# Reworking a nanobody's CDR3 against an RsaL-like HTH domain

The target is an RsaL-like HTH domain-containing protein from Bacteria.

Target sequence: MGKSMGGKSPKLICRTGQEARELRHKFGLNQVDFWGQIEVTQSGGSRYESGRRMPDQVTLLLHLAYGTERQANMLLAHLRQREE

Starting binder, a nanobody, with both chains numbered sequentially: DVQLVESGGGLVQPGGSLRLSCAASGRTLSDYSMGWFRQAPGKEREFVVAIQASGKTSDAVSLEGRFTISRDNAKNTVYLQINSLRPEDTAVYYCASTDLVLLKLLKKPGAYDYWGQGTLVTVSS

Co-folded model of the target and the binder:
Amino acid sequence: MGKSMGGKSPKLICRTGQEARELRHKFGLNQVDFWGQIEVTQSGGSRYESGRRMPDQVTLLLHLAYGTERQANMLLAHLRQREE
Amino acid sequence: DVQLVESGGGLVQPGGSLRLSCAASGRTLSDYSMGWFRQAPGKEREFVVAIQASGKTSDAVSLEGRFTISRDNAKNTVYLQINSLRPEDTAVYYCASTDLVLLKLLKKPGAYDYWGQGTLVTVSS
Repeated sequence: MGKSMGGKSPKLICRTGQEARELRHKFGLNQVDFWGQIEVTQSGGSRYESGRRMPDQVTLLLHLAYGTERQANMLLAHLRQREE
Repeated sequence: DVQLVESGGGLVQPGGSLRLSCAASGRTLSDYSMGWFRQAPGKEREFVVAIQASGKTSDAVSLEGRFTISRDNAKNTVYLQINSLRPEDTAVYYCASTDLVLLKLLKKPGAYDYWGQGTLVTVSS
């Protein structure tokens, strides 16, 4: 519901640094362990959590690493089926 | 509606063995990750062992391999085999389920969205 006309992109699990911080706290992970999973430094992750805008690539990696199997597979299929 | 029901707890002597069961409804366990946790009085809930949807298992190193998880897909049930029981194994044992798969998450209680009521294991001192 409320989807764009294209409707192809899955809704990402973390679109903001605040959402990423909330997810990290839910899992009880420190910044090094959480952000290191996707090759982001602790300092880079800290800046995202403090309000620096996350690049689209970071939001995609968080989805693939921390999402459910279904969420990750849907994103992977979307990325593989794009023709642009 | 997802429900997880543990059974098989009881009083055992040191050195003994016990098999706990966790029967599930509302979720096909072969498609999910399952974990066993335990909580002794006055302590935080502690990771014991998990099985990923793939069937790969991972246990807490501190438990020295005495705890083994297995799954019977036909019965939609996971088991915890506990061997060489020690008094420090006395705890309430919980099974839990999640659709997450990342190993570092499966060791964290916060990753699990469904929990059983727990079953008490008492090892006589």

Every structure and every binding outcome here is computed rather than measured, so experiments might show something different.

## The start of CDR3, facing F27 and T68

I'd be much obliged if you could tell me whether L100->I/G110->D improves the affinity of this binder for the target.

Result: No, affinity is predicted to drop, and the starting design remains the best design so far. Both positions are in CDR3. In the starting design, binder L100 rests against the target's F27 and T68, while G110 only grazes K26. The model finds no reliable placement for either new side chain, so the contacts don't explain the loss, nor do they show which substitution causes it.

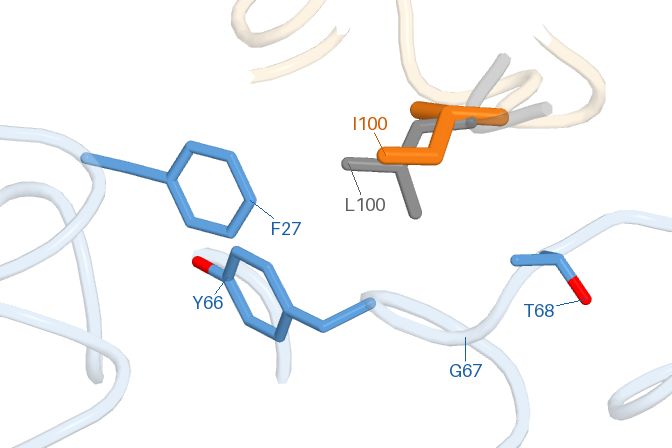
Close-up of L100->I near target residues F27, Y66, G67 and T68, with the old side chain gray, the new one orange and the target blue. These views use one predicted model apiece and draw its polar contacts as dashes; the description keeps to bonds found in a majority of the models.

Is D99->L likely to strengthen binding?

Result: Yes, it likely does, according to the model, and L99 joins the best design so far. D99, early in CDR3, touches the target's T68 and shares a backbone-to-backbone hydrogen bond with E69. L99 keeps the T68 contact, but that hydrogen bond is no longer seen; neighboring L100 now also reaches G67. The gain probably reflects a greasy side chain suiting this spot better than a charged one.

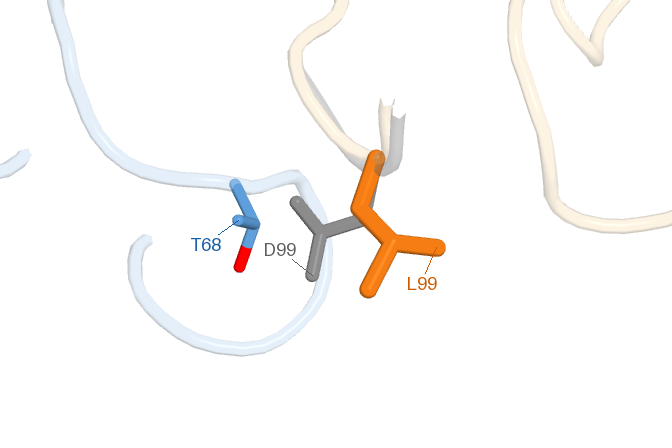
Close-up of D99->L beside the target's T68.

Does G110->L strengthen how the binder holds onto the target?

Result: No, predicted binding stays roughly where it was, and G110 is kept. This position lies late in CDR3, at the edge of the contact area. Glycine and leucine alike make only glancing contact with the target's K26 and F27. Elsewhere, binder V101 picks up E69 while L100 lets go of G67. The larger side chain apparently finds little extra surface to cover.

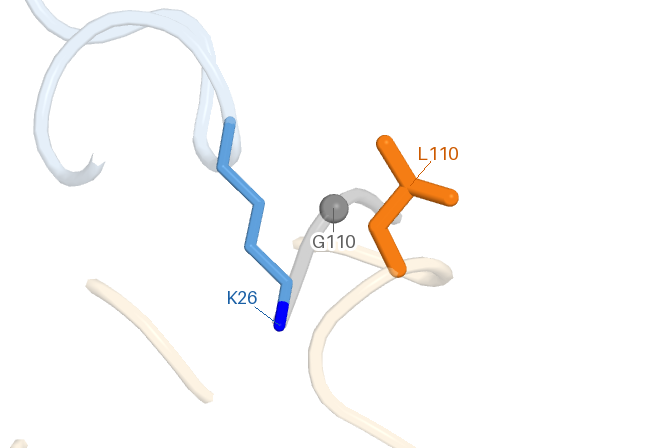
Close-up of G110->L near the target's K26.

What's the verdict on K108->S?

Result: Neutral; predicted binding is unchanged, and K108 stays. In the best design so far, K108 lies along the target's F27 and L29. S108 is too short to keep both: it holds F27, adds a hydrogen bond to that residue's backbone, and loses L29. Binder K104 also gains contact with Q37. The new hydrogen bond may roughly offset the lost reach.

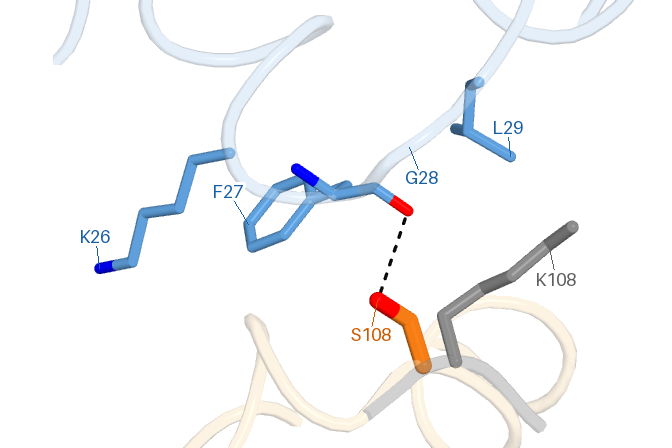
Close-up of K108->S near target residues K26, F27, G28 and L29.

Could you tell me whether L99->H improves the affinity of this binder for the target?

Result: No, affinity is predicted to drop, so L99 stays. Here the substitution is tested alone. L99 sits against the target's T68, whereas H99 has no placement the model can trust, leaving no new contacts to read. A plausible reason is that histidine is more polar than leucine and gives up greasy contact at this spot.

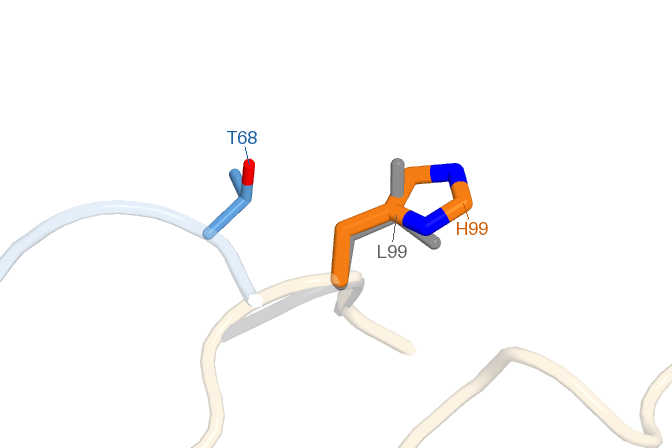
Close-up of L99->H beside the target's T68.

Is L99->R/L105->Y likely to strengthen binding?

Result: No, it probably weakens it, and by a large margin in the model's ranking. The best design so far keeps both leucines. L99 touches the target's T68, and L105, deeper in CDR3, nestles between F27 and Y66. Neither replacement is placed reliably. The variant puts a charge where a greasy side chain was and a bulkier ring at 105; either change, or both, could be responsible.

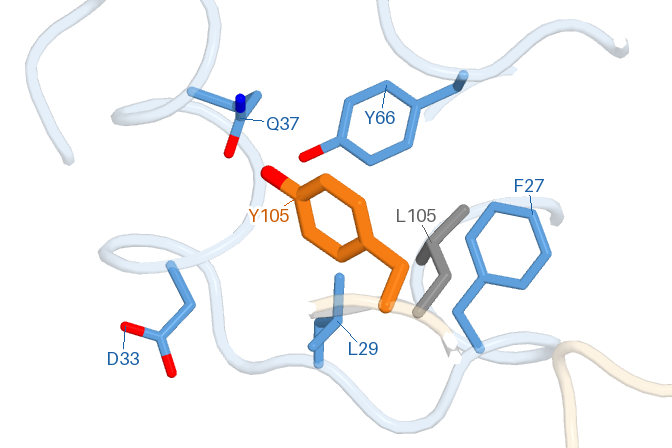
Close-up of L105->Y, laid onto the earlier design's pose, near target residues F27, L29, D33, Q37 and Y66.

## The middle of CDR3, facing D33, Q37 and Y66

Does L100->Y/K104->L strengthen how the binder holds onto the target?

Result: Yes, it is predicted to strengthen binding, and both substitutions carry forward. Y100 keeps L100's contacts with the target's F27, G67 and T68, then adds Y66 and a hydrogen bond to K26. K104 had hydrogen bonds to Q37 and to the backbone of D33; L104 trades them for contact with L29 and D33. Binder V101 also meets E69. The wider reach of tyrosine's aromatic ring may help, but the two changes aren't separated.

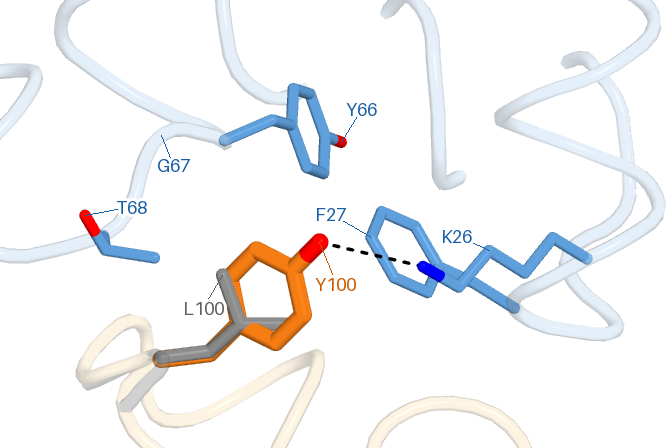
Close-up of L100->Y near target residues K26, F27, Y66, G67 and T68.

What's the verdict on L102->N/G110->Q?

Result: Favorable: binding is predicted to improve, and N102 and Q110 both join the best design so far. L102 lies against the target's Q37 and Y66. N102 stays on Y66 and forms hydrogen bonds to Q37 and to the backbone of A65. Q110 settles on F27, which G110 only grazed. There are costs: Y100 loses its hydrogen bond to K26 and its contact with Y66, and L104 swaps L29 for Q37. Asparagine's polar side chain probably suits these polar partners, though Q110 may contribute too.

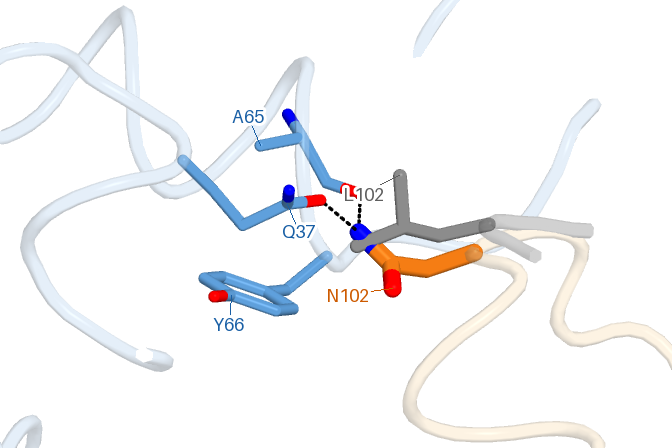
Close-up of L102->N near target residues Q37, A65 and Y66.

## The T68–E69 edge and the F27 surface

I'd be glad to know whether L99->F/V101->Q improves the affinity of this binder for the target.

Result: No, affinity is predicted to drop, and L99 and V101 remain. On paper the contacts look richer. F99 still touches the target's T68 and has a backbone-to-backbone hydrogen bond with E69, while Q101 keeps V101's contact with E69 and adds a hydrogen bond to it. The contacts therefore don't explain the loss, and the pair can't be untangled.

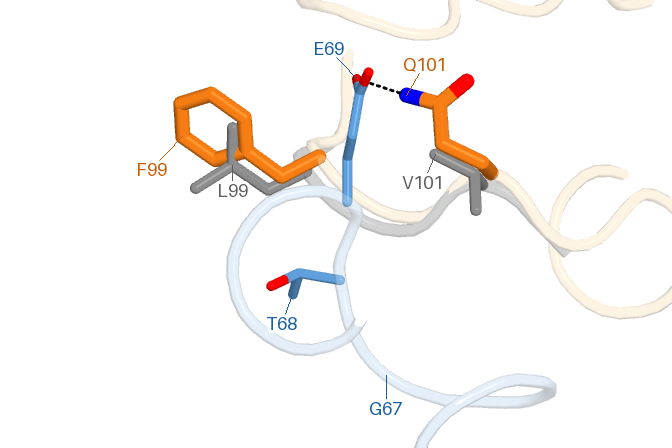
Close-up of L99->F/V101->Q near target residues G67, T68 and E69.

Is L99->N/Y100->I/A111->I likely to strengthen binding?

Result: No, the model expects much weaker binding, and none of the three is kept. Before the change, L99 touches the target's T68, Y100 covers F27 and T68, and A111, near the end of CDR3, sits against F27. None of the new side chains has a dependable position. Losing the aromatic ring at 100 may hurt, but so may the polar residue at 99 or the added bulk at 111.

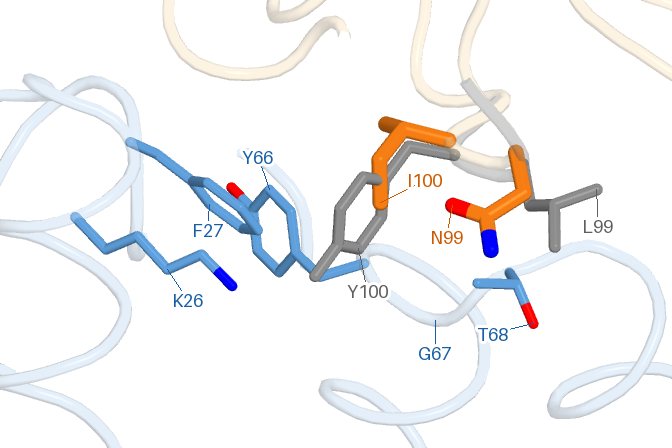
Close-up of L99->N/Y100->I near target residues K26, F27, Y66, G67 and T68.

Does L105->F/A111->K strengthen how the binder holds onto the target?

Result: No, binding is predicted to get much weaker, so L105 and A111 stay. Both old side chains meet the target's F27, and L105 touches Y66 as well. The model can't place F105 or K111 with any confidence. Each is larger than the residue it replaces, so crowding around F27 is a reasonable guess, with the blame undivided.

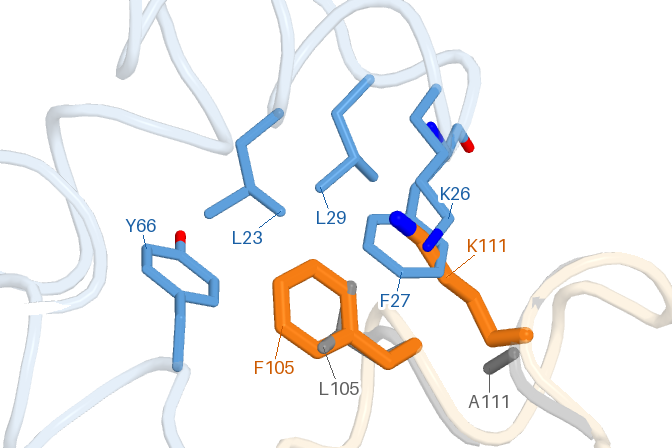
Close-up of L105->F/A111->K, laid onto the earlier design's pose, near target residues L23, K26, F27, L29 and Y66.

What's the verdict on V101->L?

Result: Unfavorable, with weaker binding predicted, and V101 remains. This is a single substitution, and its listed contact doesn't change: valine and leucine both touch the target's E69. The contacts thus give no explanation. Leucine's extra bulk may simply fit less well here.

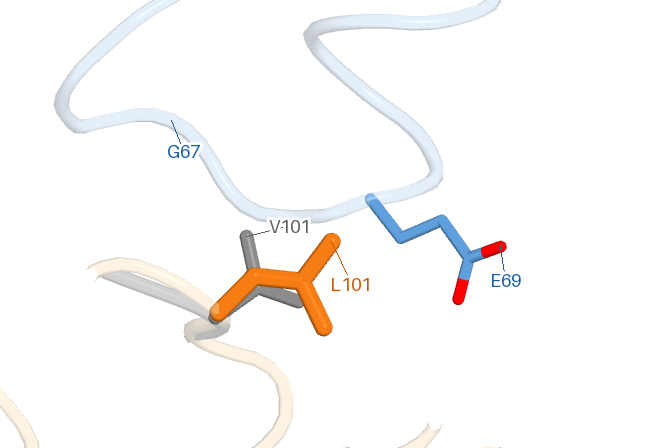
Close-up of V101->L near target residues G67 and E69.

## The pocket around L29, D33 and Q37

Can you tell me whether L104->F/L105->Q improves the affinity of this binder for the target?

Result: No, affinity is predicted to drop sharply, and both leucines stay. F104 keeps L104's contacts with the target's D33 and Q37 and adds L29. Q105 holds on to F27 and Y66 and gains a hydrogen bond to the backbone of Y66. More contacts, then, but a much poorer prediction. Placing a polar side chain at greasy position 105 may carry a cost, though the larger ring at 104 could matter equally.

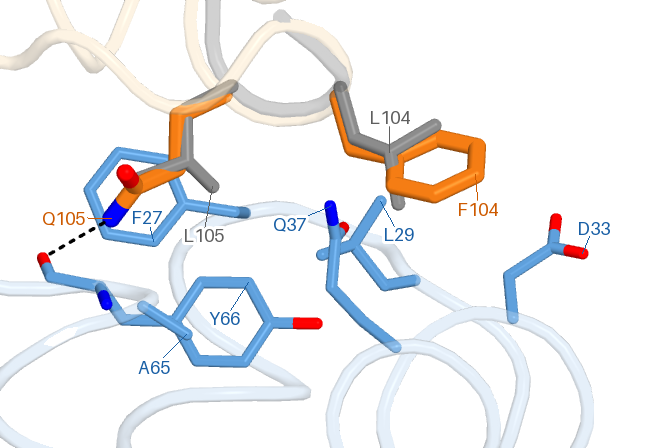
Close-up of L104->F/L105->Q near target residues F27, L29, D33, Q37, A65 and Y66.

Is L104->W likely to strengthen binding?

Result: No, it probably weakens it greatly, in the model's view, and L104 stays. With nothing else altered, the loss belongs to this substitution. L104 touches the target's D33 and Q37; W104 keeps D33 but loses Q37. Tryptophan is much larger than leucine and is probably too bulky for this space.

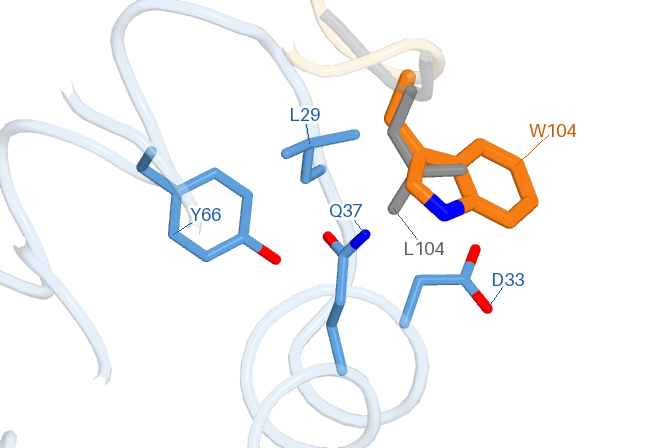
Close-up of L104->W near target residues L29, D33, Q37 and Y66.

## CDR3 with its neighbors, CDR2 and CDR1

Does A53->T/V101->G/L103->M strengthen how the binder holds onto the target?

Result: Yes, it is predicted to strengthen binding, and all three substitutions carry forward. In CDR2, A53 has no steady contact with the target, while T53 just brushes E69. In CDR3, V101 touches E69 through its side chain; G101 has none to offer, but its backbone forms a hydrogen bond to E69. Position 103 makes no steady contact before or after. L104 regains L29. Relief of bulk at 101 may help, but no single change can claim the gain.

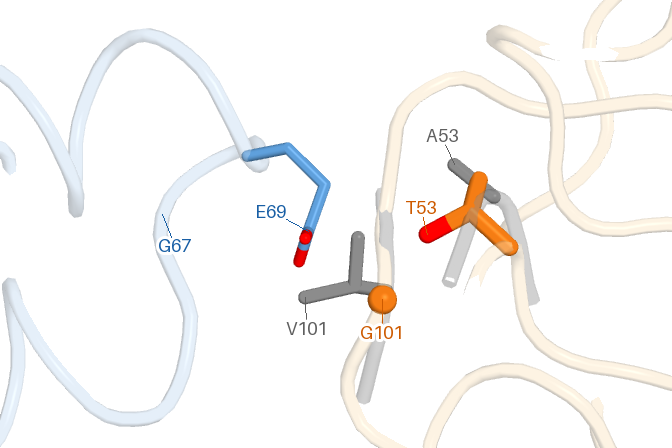
Close-up of A53->T/V101->G near target residues G67 and E69.

What's the verdict on L99->I/L104->P?

Result: Unfavorable, with much weaker binding predicted, so L99 and L104 stay. I99 preserves everything L99 does: contact with the target's T68 and the backbone-to-backbone hydrogen bond with E69. P104 keeps Q37 but loses L29 and D33. The contacts point toward 104, where proline offers a smaller greasy surface, yet they don't clear isoleucine.

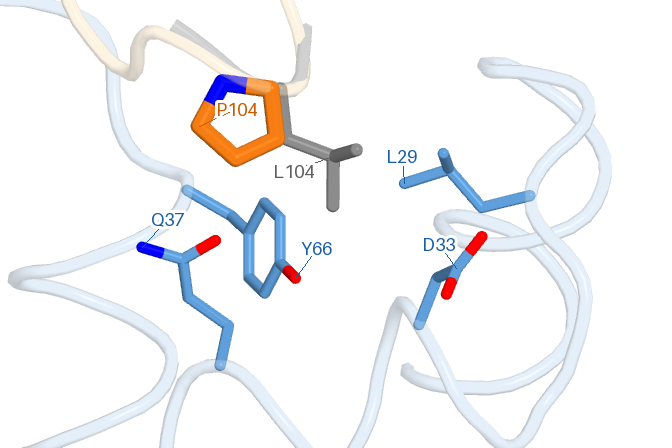
Close-up of L104->P near target residues L29, D33, Q37 and Y66.

I'd be obliged to learn whether L29->V/K108->R improves the affinity of this binder for the target.

Result: Yes, affinity is predicted to improve, and V29 and R108 enter the best design so far. The binder's own residue 29, in CDR1, has no steady target contact in either form. K108 has a hydrogen bond to the backbone of the target's G28 and rests on the target's L29. R108 keeps that L29 contact and hydrogen-bonds to the backbone of F27 instead. Arginine's greater capacity for hydrogen bonding may help, but the contacts shift only a little and the pair isn't separated.

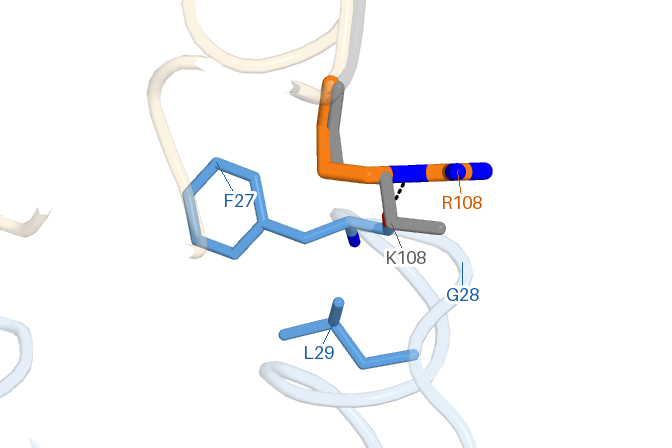
Close-up of K108->R near target residues F27, G28 and L29.

Is G101->V/R108->K likely to strengthen binding?

Result: No, the model suggests it weakens it, and G101 and R108 stay. Both substitutions restore earlier residues. V101 regains side-chain contact with the target's E69, but K108 touches only F27, without R108's hydrogen bond to the F27 backbone or its contact with L29. Y100 also loses Y66, and L104 loses L29. These lost contacts fit the poorer prediction, without showing which reversal matters more.

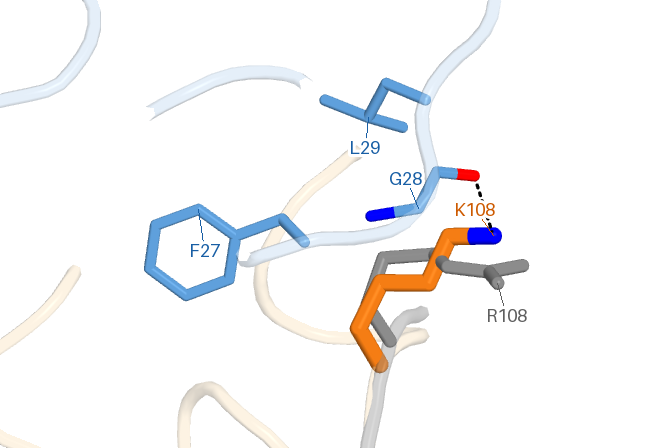
Close-up of R108->K near target residues F27, G28 and L29.

## The whole interface

The best design overall is the one carrying V29, T53, L99, Y100, G101, N102, M103, L104, R108 and Q110, and its binding is predicted to be far better than the starting design's.

Final sequence: DVQLVESGGGLVQPGGSLRLSCAASGRTVSDYSMGWFRQAPGKEREFVVAIQTSGKTSDAVSLEGRFTISRDNAKNTVYLQINSLRPEDTAVYYCASTLYGNMLLLKRPQAYDYWGQGTLVTVSS

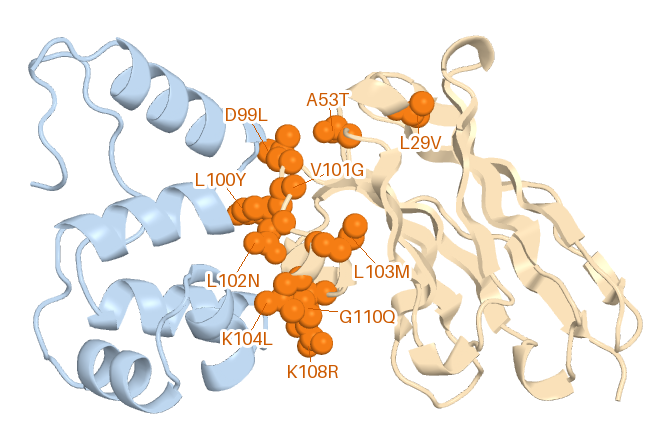
The whole final complex, with the target pale blue, the binder pale orange and the side chains that differ from the start shown as orange spheres.

## What this target wants from a binder

The predictions favor a CDR3 that covers F27 and Y66 with greasy and aromatic side chains and meets the polar groups around them with a few hydrogen bonds. At binder position 99, leucine beats aspartate and histidine in single substitutions. Position 100 favors tyrosine, although it was always changed in company.

Position 104 wants leucine: tryptophan alone is strongly disfavored, and phenylalanine and proline appear only in losing pairs. Leucine also looks best at 105, and alanine at 111, but every alternative there was tested alongside another change.

Around the polar groups, asparagine at 102 fits Q37 and the backbone of A65. Arginine at 108 suits the F27 backbone and L29, while serine is neutral against lysine. Glycine at 101 looks favorable beside E69, where leucine alone does worse than valine. Glutamine at 110 is a tentative choice, since leucine there changes nothing.

What to avoid is extra bulk at 104, and probably at 101, 105 and 111, along with polar or charged side chains at 99. Contact lists also need caution: several variants keep or gain contacts and are still predicted to bind less well.